# Designing a nanobody against a Desulfovibrio carrier domain

How can a binder cover an oily helical surface without disturbing the polar groups around it? That was the problem posed by a carrier domain-containing protein from Desulfovibrio. The site had methionines, alanines and a phenylalanine at its center, with aspartates and a glutamine at its rim.

Target sequence: MQHNEFIDIFKDVIQSDSDIAMDSTLEGIEEWDSMAMMALIAYFDVKLGITVTFDQLHALKCVRDVALLVPGFEA

Starting nanobody: QVQLQESGGGLVQAGGSLRLSCAGSGRTDSLSIMAWFRQAPGKEREFVSSIILGEGSAVYRDSVKGRFTIARDNAANAVYLQMNSLKPEDTAVYYCAAIDLVRRKNYWGQGTQVTVSS

Predicted complex (target, then binder):
């Protein structure tokens, strides 16, 4: 999965129109909240077949940290 | 539209048990995940547990693992939270949440109070 592909998915799942890059801090994204993290948990399980916990997501700092959870993500 | 209604809250002594229910009504056929959150006075709302409605995969915050169990009702439009070995720090308003990834919709219930006395 390439960088632009991940960014598009990420913005869609958290329902954000913000200008987001891999180095964007999660805390700086207005839509990054408990519901966004739950939506990612659902997406990872339903679409990617992986289990991610809320505590894992809550501990992350930037968008790249989330991307690195995706199997086959290309750095 | 989806409406979520929590029930089963109350007052219980430490070490006791409660079972919370969250019933969904309306267009619930494409809900992807349901979850429980909680909020104590003066604190931020925190995740408790979630369940993927298709395959039933469950996730828990570490502090409730082994004490709380999330499960689906056979009706598929409801989830339960079985809370055992309750502690005073579990005292909070418990909120049900649901996400429909297909319709891009998120829903909250109105909350049910759980109070654990020593």
């Amino acid at each position: 999965m390439q960088h632009n592909e991940f960014i598009d998915i990420f913005k869609d799942v958290i329902q954000s129109d913000s200008d987001i890059a891999m180095d964007s801090t999660l805390e700086g994204i207005e839509e990054w909240d408990s519901m966004a993290m739950m939506a990612l948990i659902a997406y990872f399980d339903v679409k990617l077949g992986i289990t991610v916990t809320f505590d894992q997501l809550h501990a992350l700092k930037c968008v790249r940290d989330v991307a690195l959870l995706v199997p086959g993500f290309e750095a | 539209q989806v409406q979520l209604q929590e029930s089963g809250g109350g007052l219980v002594q430490a070490g006791g048990s409660l079972r919370l229910s969250c019933a969904g009504s309306g267009r619930t056929d494409s809900l992807s995940i349901m979850a429980w959150f909680r909020q104590a006075p003066g604190k931020e709302r925190e995740f408790v547990s979630s369940i993927i409605l298709g395959e039933g995969s469950a996730v828990y915050r570490d502090s409730v693992k082994g004490r709380f169990t999330i499960a689906r009702d056979n009706a598929a439009n409801a989830v339960y939270l079985q809370m055992n070995s309750l502690k005073p720090e579990d005292t909070a308003v418990y909120y049900c949440a649901a996400i429909d990834l297909v319709r891009r919709k998120n829903y909250w219930g109105q909350g049910t109070q759980v109070t654990v006395s020593s």

Residues are numbered sequentially along each chain, without an antibody numbering scheme. All structures and outcomes here are a model's predictions, plausible but untested by experiment.

In the starting design, the binder's Ile33, Ile52, Ile99 and Leu101, from its three CDR loops, covered the target helix bearing Met35, Met38, Ala39 and Ala42. Binder framework residues Phe37 and Phe47 met target Phe54, and Trp108 met target Met35. Each trial made one change to the parent, the best design up to that point, and was compared with it.

## CDR1 and CDR2 around target Ala42

The first trial, I33F, changed a CDR1 isoleucine that rested on target Met38 and Ala42. The variant was predicted to bind worse. The model could not place it reliably, so its contacts were unknown, but a rigid aromatic ring may have been too large for a position so close to the helix.

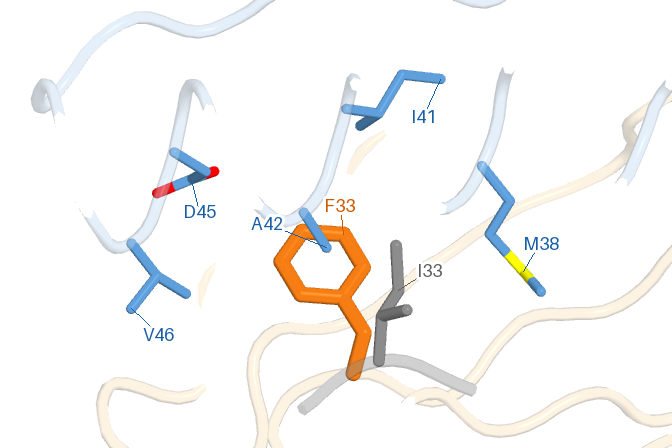
I33F is shown with target Met38, Ile41, Ala42, Asp45 and Val46, with the old side chain gray, the new one orange and target residues blue. The close-ups each come from a single predicted structure, whose polar contacts are dashed; the text counts only contacts that most of the models share.

I52W replaced a CDR2 isoleucine lying against target Ala42 and Asp45. It underperformed in silico, and no trustworthy binding arrangement emerged. One possibility was that the broad indole ring could not fit where isoleucine had.

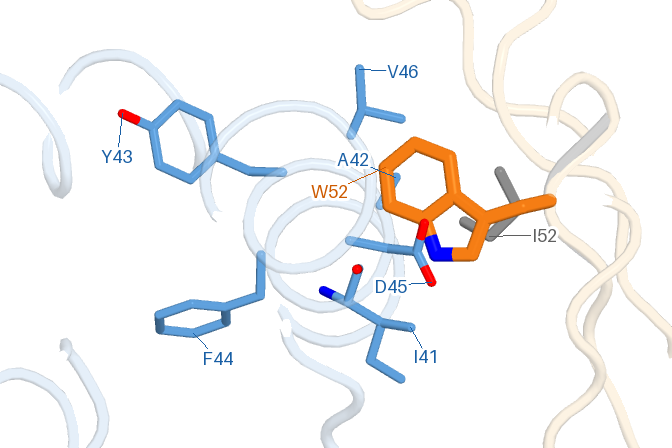
I52W, superimposed on the parent's pose, is shown with target Ile41, Ala42, Tyr43, Phe44, Asp45 and Val46.

S32T added a methyl group to a CDR1 serine that only grazed target Ala42. The change was predicted to be beneficial and was carried forward. Threonine lightly brushed both Ala42 and Val46 on the target, suggesting that it covered a little more nonpolar surface while keeping the hydroxyl.

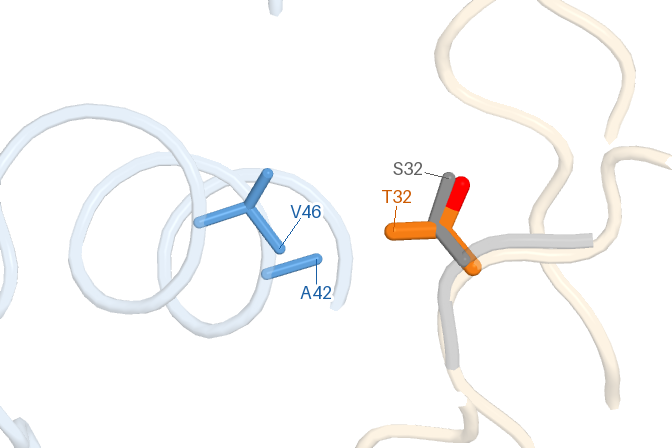
S32T is shown beside target Ala42 and Val46.

## CDR3 along the helix and its rim

I99D put a carboxylate in place of the isoleucine that covered target Met35, Met38 and Ala39. It was predicted to destabilize the complex. Aspartate kept the contact with Ala39 but lost both methionines. Such surroundings probably offered little compensation for stripping water from a charged group.

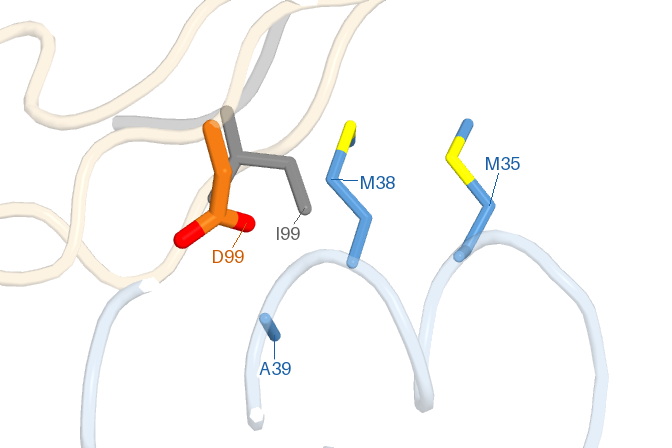
I99D is shown with target Met35, Met38 and Ala39.

L101N exchanged a leucine in contact with target Ala42 and Tyr43 for an amide of similar size. This variant was predicted to bind far worse, and the model found no dependable placement for it. Since the size had changed little, the loss of hydrophobic character was the likely cause.

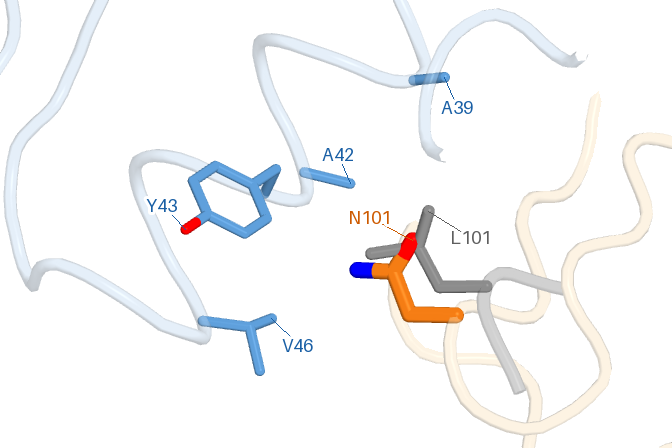
L101N is shown among target Ala39, Ala42, Tyr43 and Val46.

I99N placed an uncharged amide at the position facing target Met35, Met38 and Ala39. The prediction was for worse binding. Like aspartate, asparagine touched only Ala39. Binder Thr32 settled against target Ala42 and Val46, but binder Phe37 lost target Met38. Charge alone therefore seemed not to explain I99D: even a neutral polar group served the methionines poorly.

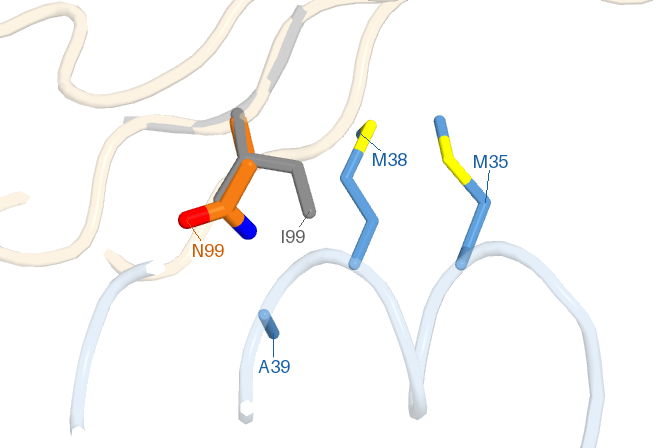
I99N is shown with target Met35, Met38 and Ala39.

Y107L replaced a tyrosine at the fringe of target Met35. It was predicted to be neutral and was not kept. Leucine made the same glancing contact, while binder Ile52 lost target Ala42 and binder Asp62 moved away from the like charge of target Asp55. Position 107 was probably too peripheral to matter much.

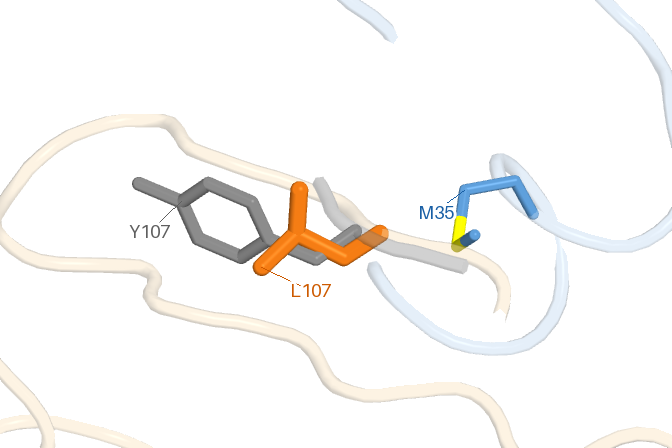
Y107L is shown near target Met35.

R104P removed an arginine that formed a salt bridge with target Asp12 and a backbone hydrogen bond to target Gln15. In silico, it underperformed the parent. Proline kept the hydrogen bond and touched Asp12, but could not pair with its charge. Contacts also shifted elsewhere, with binder Ile33, Phe37 and Ile52 losing target Ile41, Phe54 and Ala42, respectively. The missing salt bridge was a likely cost, though proline may also have reshaped the loop.

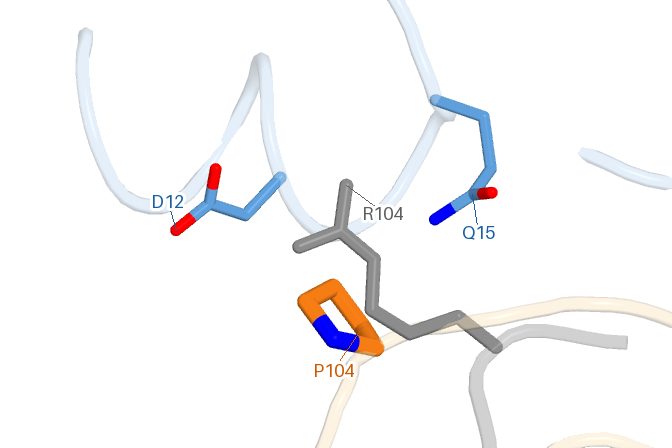
R104P is shown with target Asp12 and Gln15.

## From the helix face toward target Thr53 and Phe54

I52Y introduced a phenol ring where isoleucine met target Ala42 and Asp45. The change was predicted to be deleterious. Tyrosine hydrogen-bonded to Asp45 and reached target Val46, but left Ala42, while binder Ile33 lost target Ile41 and binder Val59 lost target Thr53. Together with I52W, this suggested that large rings disturbed the fit here, at a cost that a new hydrogen bond did not repay.

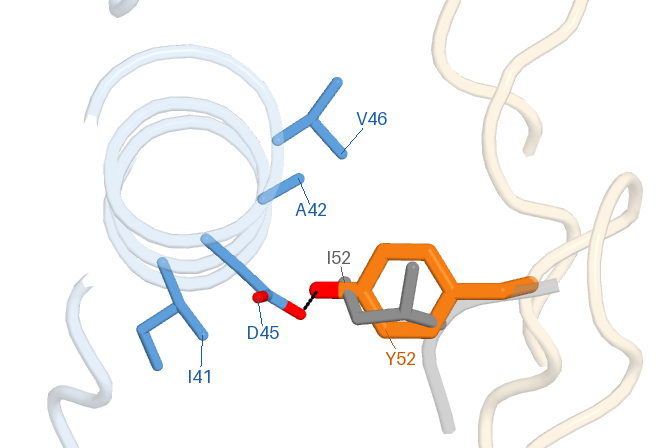
I52Y is shown with target Ile41, Ala42, Asp45 and Val46.

I99V shortened by one carbon the side chain covering target Met35, Met38 and Ala39. It outperformed the parent in silico and took its place. Valine held Met38 and Ala39, though not Met35 in this model, and binder Thr32 moved against target Ala42. Unlike aspartate and asparagine, valine kept the position nonpolar and branched at the beta carbon, and its smaller size may have let the binder sit more snugly.

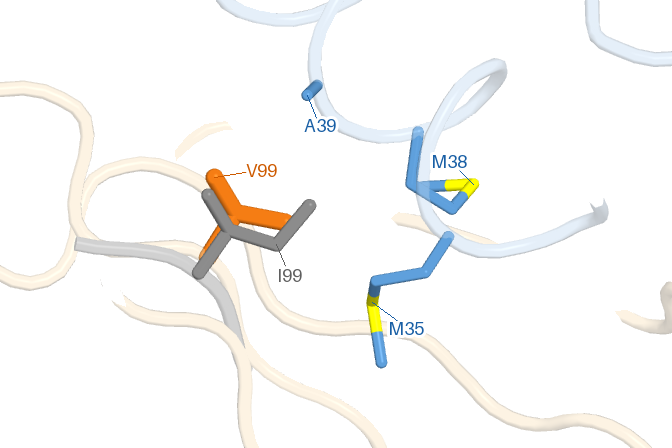
I99V is shown with target Met35, Met38 and Ala39.

S50Y enlarged a CDR2 serine that had only marginal contact with target Met38. The variant was predicted to bind worse. Tyrosine reached target Ile41 and Phe54, but binder Ile33, Phe47 and Val59 lost target Ile41, Met38 and Thr53, respectively. Binder Glu55 also approached the like charge of target Asp45. The ring appeared to make its contacts at its neighbors' expense.

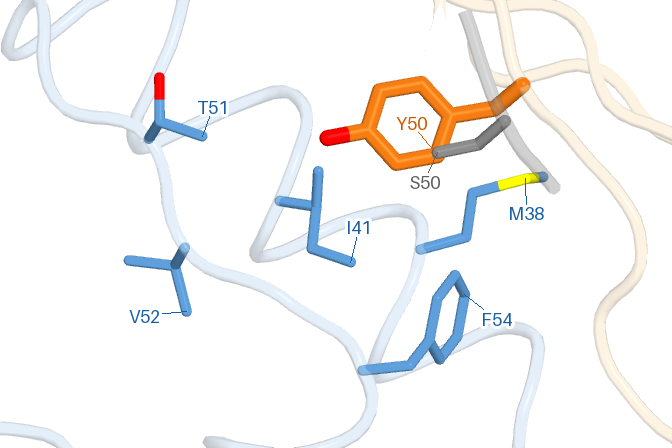
S50Y is shown with target Met38, Ile41, Thr51, Val52 and Phe54.

V59L lengthened a CDR2 valine resting on target Thr53. It was predicted to stabilize the complex, and this variant became the parent. Leucine touched the same threonine, and binder Glu55 drew near target Asp45, an apparently unfavorable pairing. The contacts did not explain the gain, although leucine may have fitted the target's loop more closely.

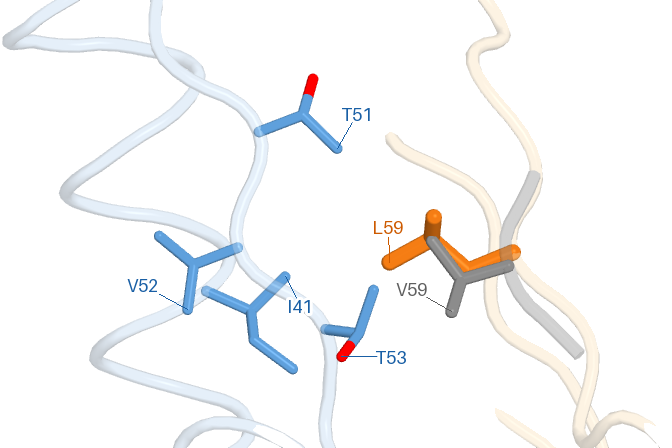
V59L is shown with target Ile41, Thr51, Val52 and Thr53.

## The flanks of the helix, from target Val46 to Gln15

I33P replaced the isoleucine that now spanned target Met38, Ile41 and Ala42. This change was predicted to be strongly deleterious. Proline kept Met38 and Ala42 but lost Ile41. Although binder Ser57 gained a hydrogen bond to target Asp45, binder Thr32, Phe47 and Leu59 all lost contacts. Proline's short reach and constrained backbone may both have contributed. With I33F, the result suggested that hydrophobicity was not enough here without the appropriate shape.

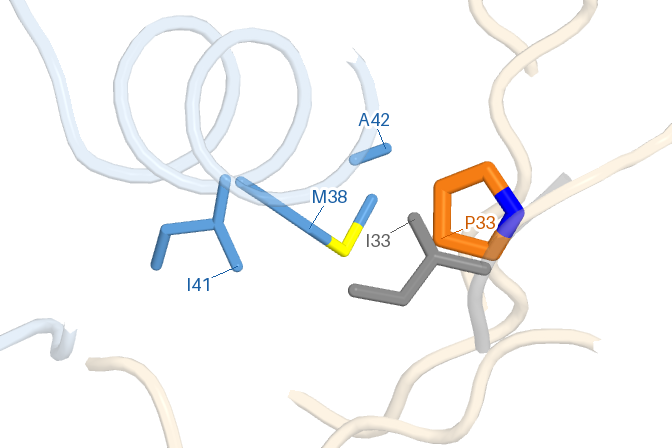
I33P is shown with target Met38, Ile41 and Ala42.

N106I made a nonpolar residue of the CDR3 asparagine lying against target Met35. Binding was predicted to be far worse, and the modelled complex was too uncertain to interpret. Isoleucine would ordinarily suit a methionine, so asparagine may have had another role, perhaps in supporting the loop's shape.

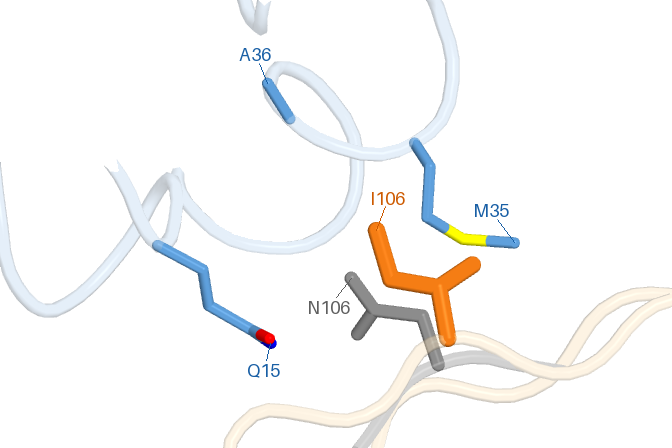
N106I, superimposed on the parent's pose, is shown with target Gln15, Met35 and Ala36.

T32I gave a larger, wholly nonpolar side chain to the position touching target Ala42. It underperformed in silico. Isoleucine contacted both Ala42 and Val46, with no loss elsewhere to account for the result. Since threonine had outperformed serine as well, this position seemed to favor modest bulk, perhaps with a hydroxyl that could face water.

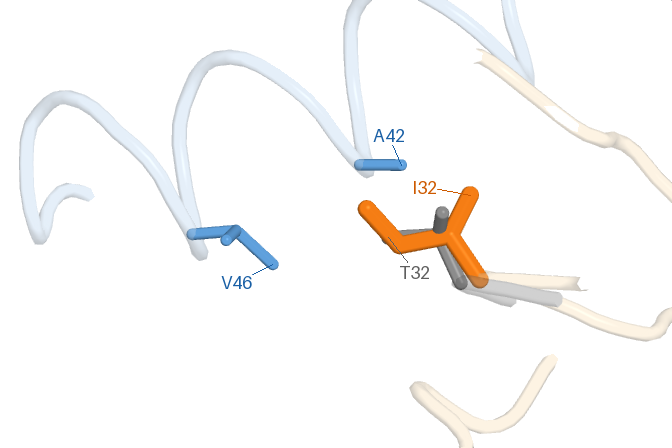
T32I is shown beside target Ala42 and Val46.

N106F set an aromatic ring in place of the asparagine next to target Met35. It was predicted to destabilize the complex greatly. Phenylalanine contacted target Gln15, Met35 and Ala39, so the cause was not evident from the contacts. Both hydrophobic replacements had fared badly, which suggested that asparagine's small size or polarity mattered more than added contact.

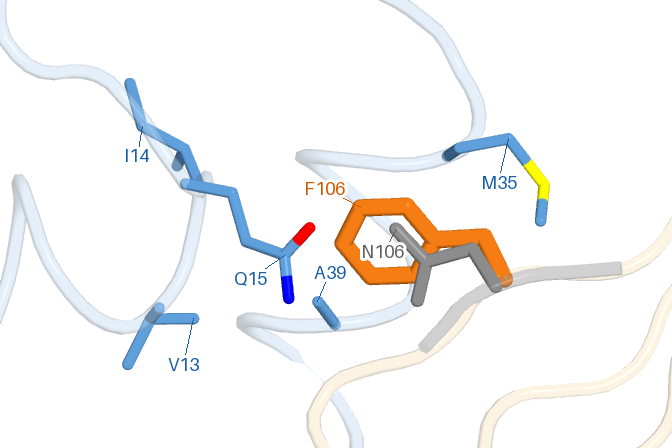
N106F is shown with target Val13, Ile14, Gln15, Met35 and Ala39.

K105L removed the charge of a CDR3 lysine that just skimmed target Gln15. The variant was predicted to bind about as well as the parent and was not kept. Leucine was similarly peripheral, and binder Ala97 lost its contact with target Met35. Unlike its neighbor Arg104, this lysine had no salt bridge with the target to lose, which probably explained the tolerance.

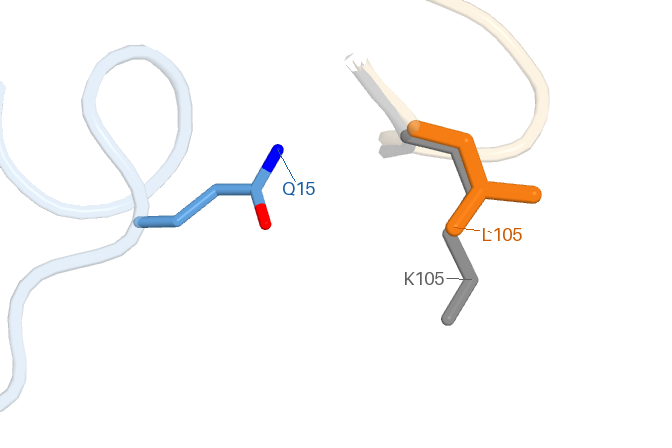
K105L is shown near target Gln15.

## The whole interface

The best design carried S32T+V59L+I99V. It was predicted to bind far better than the starting nanobody, and its interface was modelled with confidence.

Final nanobody: QVQLQESGGGLVQAGGSLRLSCAGSGRTDSLTIMAWFRQAPGKEREFVSSIILGEGSALYRDSVKGRFTIARDNAANAVYLQMNSLKPEDTAVYYCAAVDLVRRKNYWGQGTQVTVSS

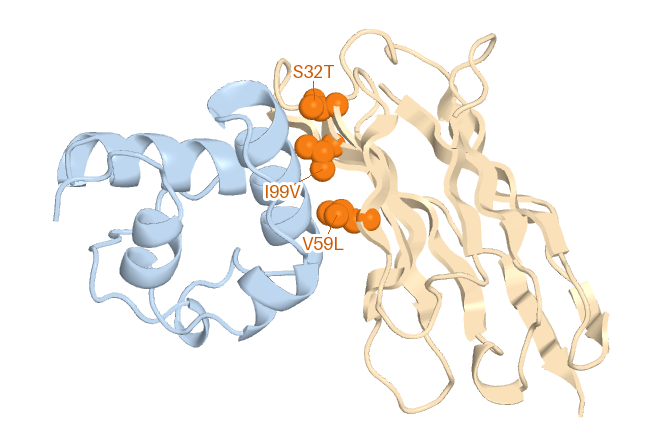
The whole final complex is shown with the target pale blue, the binder pale orange and the side chains that differ from the start as orange spheres.

Against this target, the predictions favored compact aliphatic side chains over the central helix. Binder Ile33 covered target Met38, Ile41 and Ala42, and binder Ile52 met target Ala42 and Asp45. In the final model, binder Val99 touched target Met35, Met38 and Ala39, while binder Leu101 lay against target Ala39, Ala42 and Tyr43. The binder's framework aromatics Phe37, Phe47 and Trp108 completed the cover of the target's methionines and Phe54, though they were never varied.

At the edges, the predictions favored threonine at binder position 32, leucine at 59 against target Thr53, arginine at 104 to pair with target Asp12, and asparagine at 106 beside target Met35. Binder positions 105 and 107 each tolerated leucine without gain.

They disfavored polar residues at binder positions 99 and 101, aromatic rings at 33, 50 and 52, proline at 33 and 104, and larger hydrophobic residues at 32 and 106. Added contacts were often no advantage, and the predicted gains all came from adding or removing a single carbon in a side chain already near the target.